# Fitting a nanobody to a HicB-like antitoxin

An acidic surface with hydrophobic patches poses a chemical problem: a binder must cover the nonpolar parts while replacing the water it strips from polar groups. Here that surface, made of strands, loops and helices, belongs to a HicB-like antitoxin domain-containing protein from Bacillales.

Target sequence: MKYPAIFTYADDGISVEFPDLPGALTCGDTDEEALHMAKDCLALHLYGMETDGDDIPQPTDAMDIVVGADQKIVVIEVQ

Starting nanobody: QVQLQESGGGLVQAGGSLRLSCAASGNSVFRYYGGWYRQAPGKEREFVAAIVLKNRTYYADSVKGRFTISRDNAKNTVYLQMNSLKPEDTAVYYCASLYTGYWGQGTQVTVSS

All structures and binding effects were predicted by computation, and none was measured. Each design was compared with its parent, the best design up to that point. Numbering is sequential along each chain rather than by an antibody scheme, and residues belong to the nanobody unless assigned to the target.

## Design 1

As a variant of the parent, N55S with L98Y and G101P was predicted to bind about equally well. In CDR3, Y98 traded leucine's contact with target T26 for packing on target M37, D40 and C41, plus a hydrogen bond to D40. R56 lost its salt bridge to target D12, perhaps offsetting this. The parent stayed.

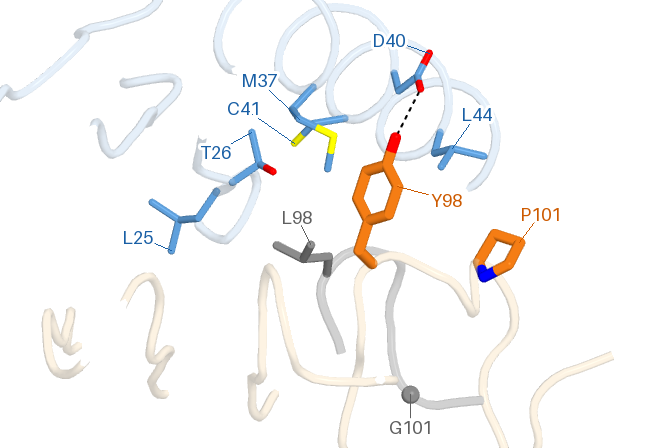
L98Y and G101P near target T26, M37, D40, C41 and L44, with old side chains gray, new ones orange and target residues blue. These views use one predicted model apiece and draw its polar contacts as dashes; the description keeps to bonds found in a majority of the models.

## Design 2

L53P, L98D and T100G against the parent gave a predicted tie. In CDR2, L53 had covered target D12 through S15 and C27; proline kept only C27. The nanobody shifted, and framework R45 gained a salt bridge to target D54. Nothing was carried forward.

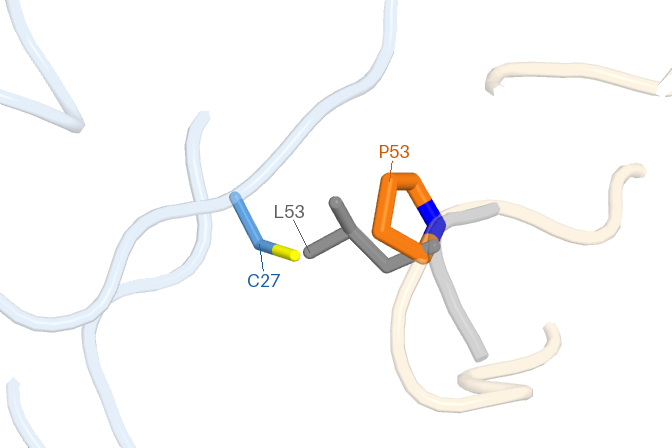
L53P beside target C27, with the old binder laid onto the new pose.

## Design 3

With L53S, predicted binding improved. Serine only grazed the surface leucine had covered, so its own contacts did not explain the gain. The benefit may have arisen elsewhere: V52 settled onto target L25 and T26, and Y102 hydrogen-bonded to target H45. This became the parent.

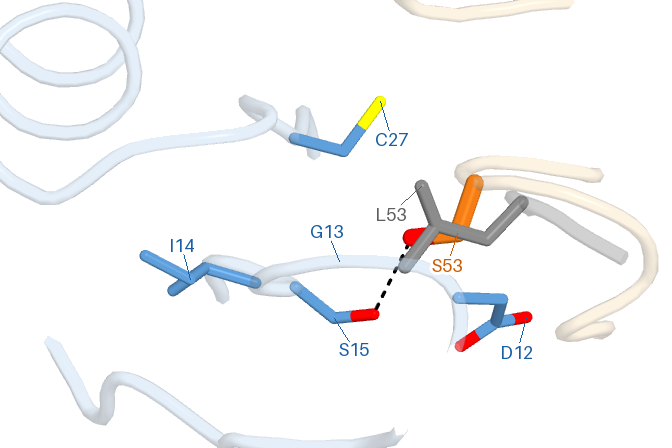
L53S near target D12, G13, I14, S15 and C27.

## Design 4

Versus the parent, R31K, Y32F and Y33R were predicted to bind far worse, with no reliable placement on the target. In CDR1, R31 had formed salt bridges to target D29 and E33, Y32 had hydrogen-bonded to target E33, and Y33 had rested on target L25. Any of these could have mattered.

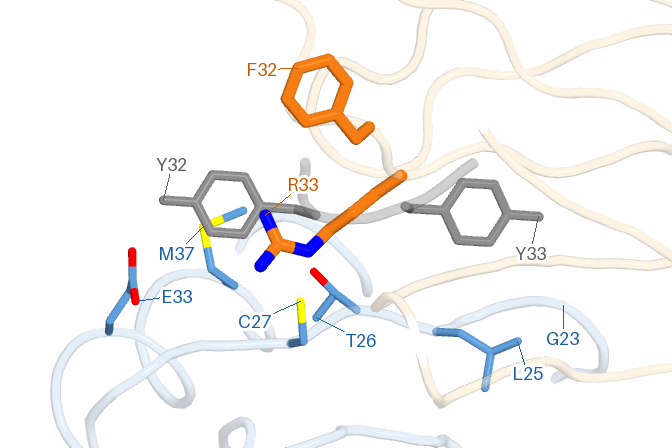
Y32F and Y33R laid onto the earlier pose, near target L25, C27, E33 and M37.

## Design 5

The variant with Y32L, Y99R and Y102M was a far weaker predicted binder, and its position was uncertain. The three tyrosines had combined packing with hydrogen bonds to target E33, D40 and H45, respectively. Removing them together concealed their individual importance.

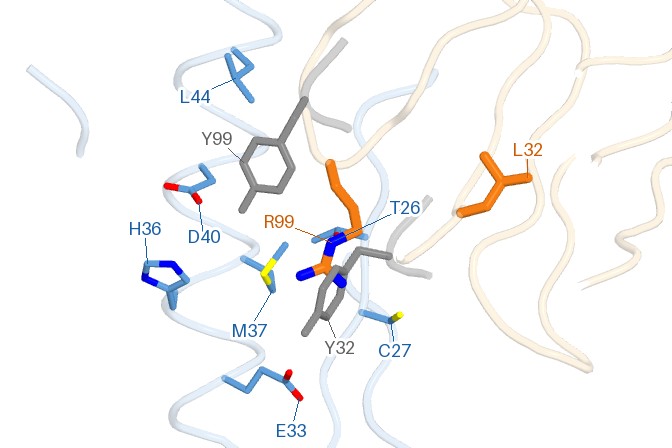
Y99R and Y32L laid onto the earlier pose, near target E33, M37, D40 and L44.

## Design 6

Between Y99T and the parent, the predicted advantage went to the parent. Y99 had packed on target D40 and L44 and hydrogen-bonded to D40. Threonine made no lasting contact, and Y102 lost hold of target H45. A hydroxyl apparently could not substitute for the ring's reach.

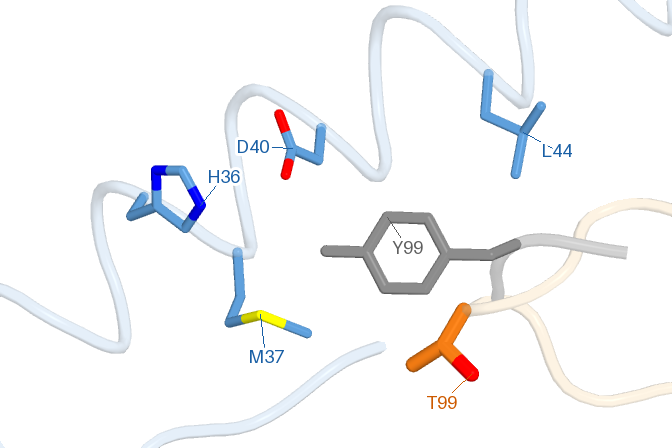
Y99T near target H36, M37, D40 and L44.

## Design 7

With Y33F, S53W and Y99R, predicted binding worsened greatly, and no dependable complex emerged. The mutations removed a hydroxyl near target L25, added bulk near target C27 and replaced the ring on target L44. Their effects could not be separated.

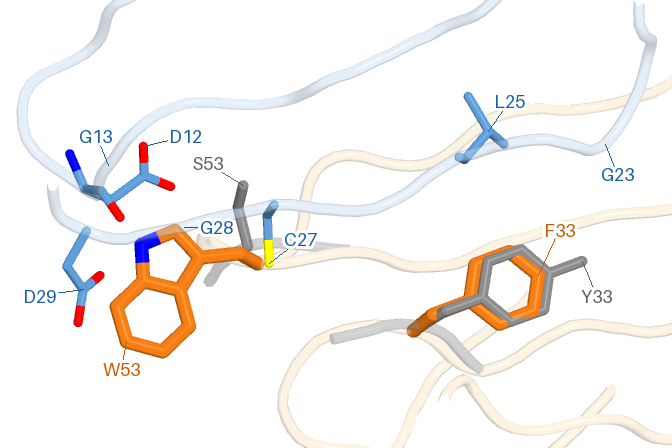
S53W and Y33F laid onto the earlier pose, near target D12, G23, L25 and C27.

## Design 8

Versus the parent, S53M, Y58F and T100G were predicted to bind far better. Where serine had made glancing contacts, flexible, nonpolar M53 packed on target C27 and M37. F58 kept target L25 and added S15, while G100 brushed target H45. The nanobody repositioned, bringing Y33 onto target G23 and letting framework Y37 hydrogen-bond to the backbone of target P22. Credit could not be divided, and all three mutations entered the new parent.

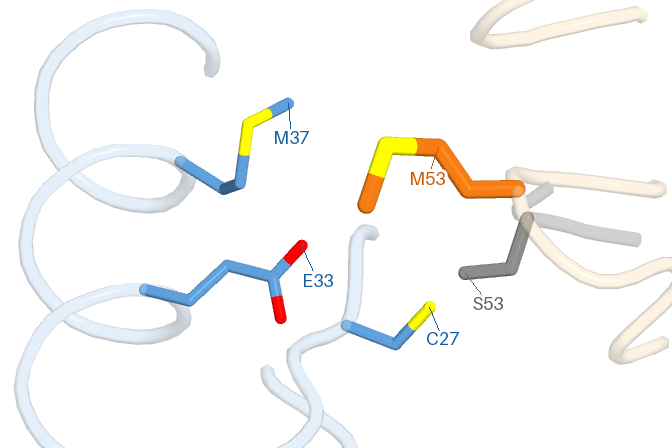
S53M near target C27, E33 and M37, with the old binder laid onto the new pose.

## Design 9

The variant with F58R, G100T and G101L was a weaker predicted binder. R58 gained a salt bridge to target E17, T100 hydrogen-bonded to the backbone of target H45 and M49, and L101 reached target Y47. However, F47 lost target L25 and V52 lost target C27. The new polar contacts may not have repaid the lost packing and the cost of shedding water.

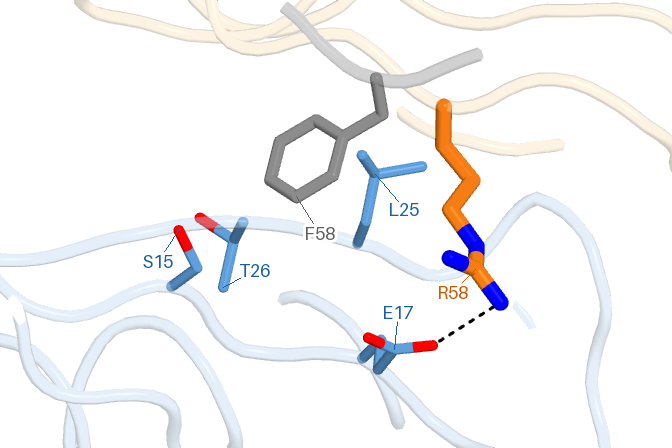
F58R near target S15, E17, L25 and T26.

## Design 10

Y33F against the parent gave a large predicted advantage to the parent, and the variant could not be placed reliably. Y33 had packed on target G23 and hydrogen-bonded to its backbone. Since phenylalanine lacks only the hydroxyl, that bond probably anchored the interface.

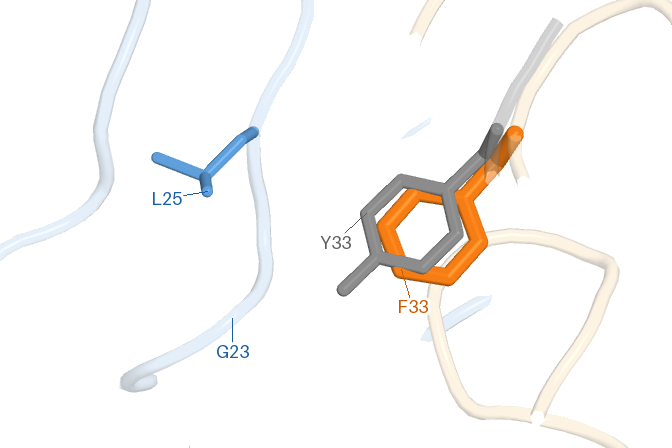
Y33F near target G23 and L25.

## Design 11

With Y33F, K54R and Y99E, predicted binding fell sharply, leaving no trustworthy pose. K54 had formed salt bridges to target D29 and E33, and Y99 had packed on target T26, C41 and L44. Y33F had been damaging alone, so little could be learned about its companions.

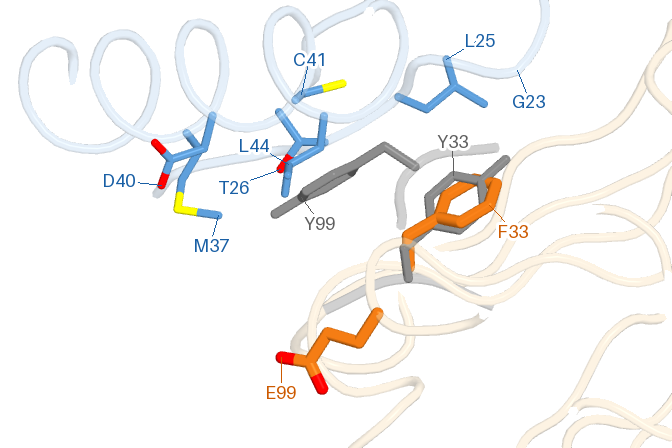
Y99E and Y33F laid onto the earlier pose, near target G23, T26, C41 and L44.

## Design 12

Versus the parent, Y33W, M53W and R56N were predicted to bind far worse. W33 preserved the hydrogen bond to target G23, and W53 kept packing on target C27 and M37. N56 still bonded to target S15 but lost arginine's salt bridge and backbone hydrogen bond to target D12. That loss, or the bulk of two tryptophans, may have been responsible.

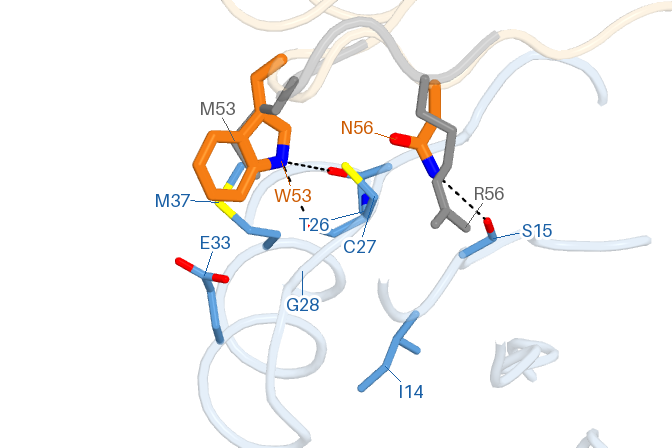
M53W and R56N near target S15, C27, E33 and M37.

## Design 13

As a variant of the parent, M53G was a far weaker predicted binder. Glycine lost target M37 and scarcely reached target C27, while neighboring K54 lost its salt bridge to target E33. In this pose, methionine seemed both to supply packing and to steady CDR2.

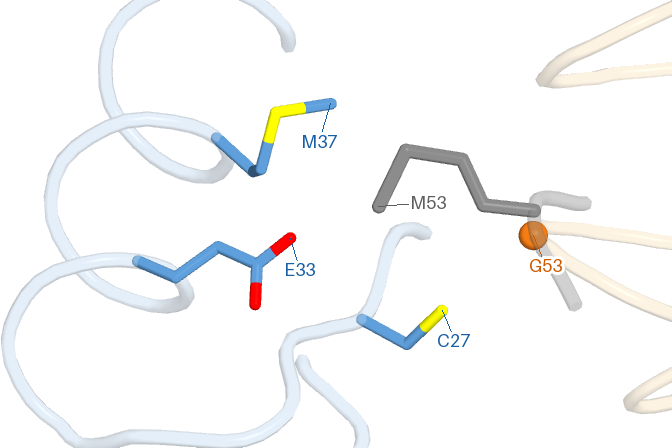
M53G near target C27, E33 and M37.

## Design 14

Y33F, V52L and F58Y trailed the parent by a wide predicted margin, without a credible pose. V52 had fitted against target L25, T26 and C27, and F58 against target S15 and L25. The missing Y33 hydroxyl could again have explained the result by itself.

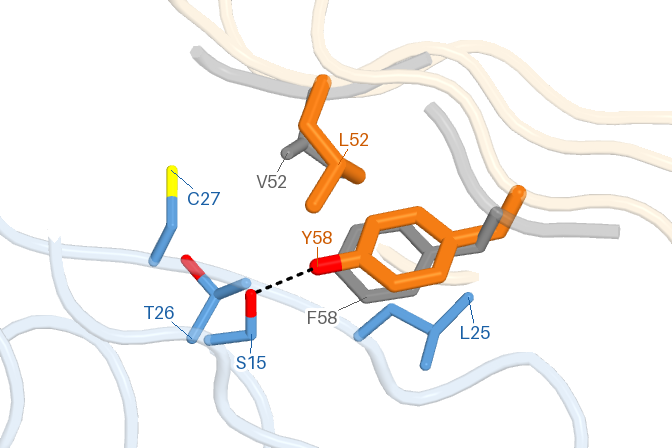
V52L and F58Y near target S15, L25, T26 and C27.

## Design 15

With R31Y, R56K and L98Q, predicted binding held roughly level. K56 preserved the salt bridge to target D12 and the hydrogen bond to target S15, suggesting that another long cation could serve. Positions 31 and 98 made little or no contact before or after. The parent was retained.

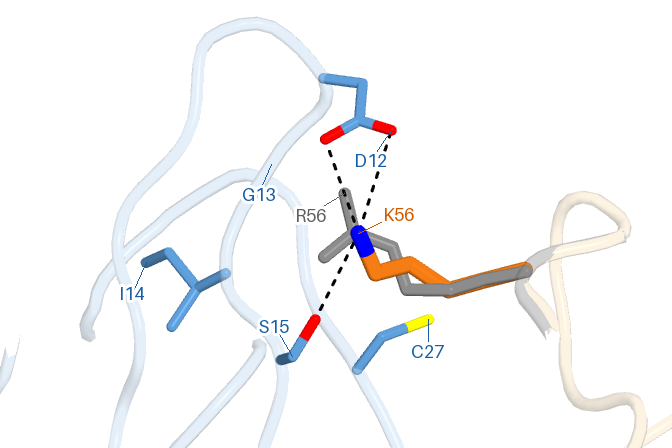
R56K near target D12, S15 and C27.

## Design 16

Versus the parent, R56K, L98D and G100T were predicted to bind far worse. K56 made the same contacts as in design 15, pointing suspicion toward CDR3. D98 placed a negative charge near an acidic target without finding a partner, T100 grazed target L44 and G48, and Y99 between them lost target T26 and its hydrogen bond to H45.

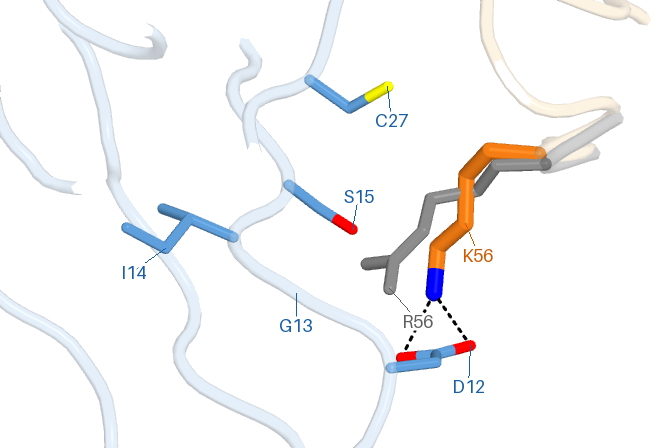
R56K beside target D12, I14, S15 and C27.

## Design 17

As a variant of the parent, A50L was a far weaker predicted binder, with no convincing placement. Alanine, in CDR2, had only skimmed target L25. That light contact probably marked a gap too narrow for leucine.

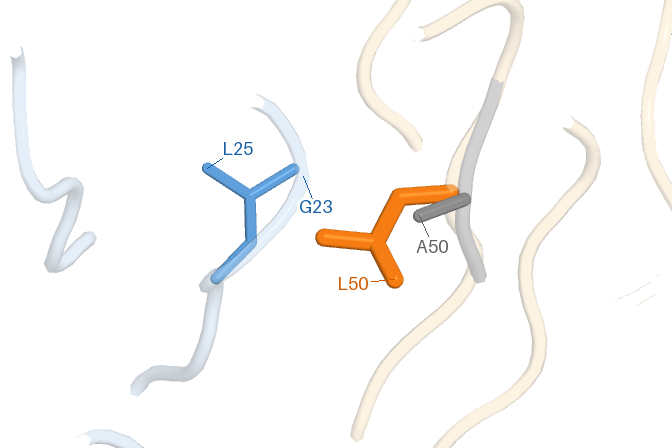
A50L laid onto the earlier pose, near target G23 and L25.

## Design 18

S28D, L98G and G101L against the parent gave the variant the predicted advantage. Position 28 stayed clear of the target, and position 98 remained marginal. L101 replaced glycine's faint contacts with packing on target Y47, a suitable nonpolar partner. It had also done so in the weaker design 9, so any benefit apparently depended on context. All three mutations were carried forward.

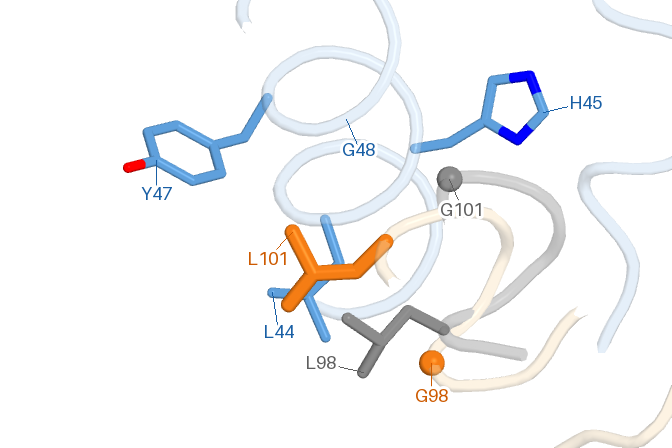
G101L and L98G near target L44, H45, Y47 and G48.

## Design 19

With R56T, Y99V and L101S, predicted binding dropped steeply. T56 lost target D12, S15 and C27, and S101 lost target Y47. V99 packed on target A24 and C41 but gave up tyrosine's hydrogen bonds to target T26 and H45. The nanobody shifted, probably because three shortened side chains no longer held it in place.

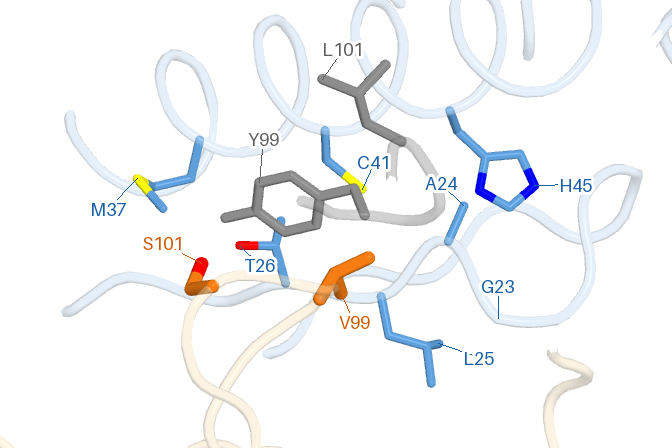
Y99V and L101S near target A24, T26, C41 and H45.

## What this target wants

Design 18 was the best overall and was predicted to bind far better than the start, with a confidently modelled interface. It carried S28D, L53M, Y58F, L98G, T100G and G101L.

Final nanobody: QVQLQESGGGLVQAGGSLRLSCAASGNDVFRYYGGWYRQAPGKEREFVAAIVMKNRTFYADSVKGRFTISRDNAKNTVYLQMNSLKPEDTAVYYCASGYGLYWGQGTQVTVSS

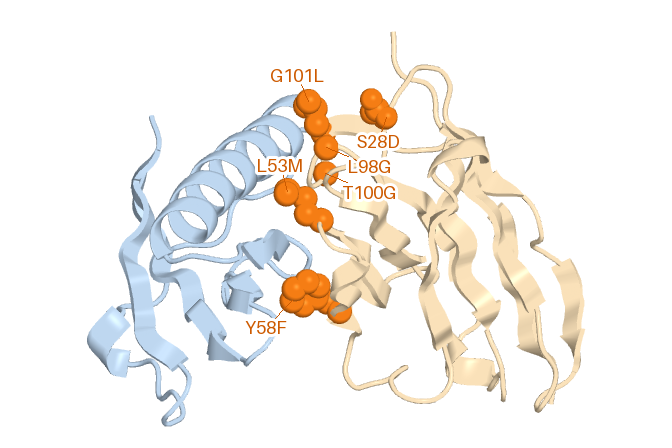
The final complex, with the target pale blue, the nanobody pale orange and side chains that differ from the start as orange spheres.

The predictions favored a nonpolar center, with F47, V52 and F58 around target L25, and Y32 and methionine 53 against target M37. Tyrosine 33 was best kept for its hydrogen bond to the backbone of target G23, beside Y37 bonding to target P22. In CDR3, they favored tyrosine 99 across target T26, C41 and L44, and, less certainly, glycines on either side of it and leucine 101 on target Y47.

Around this center, the favored design paired long cations with acids: R45 with target D54, K54 with target D29 and E33, and R56 with target D12. Single mutations argued against phenylalanine at 33, leucine at 50, glycine at 53 and threonine at 99. Combined mutations also cautioned against short, neutral residues at 56, and against gaining polar contacts at the expense of packing.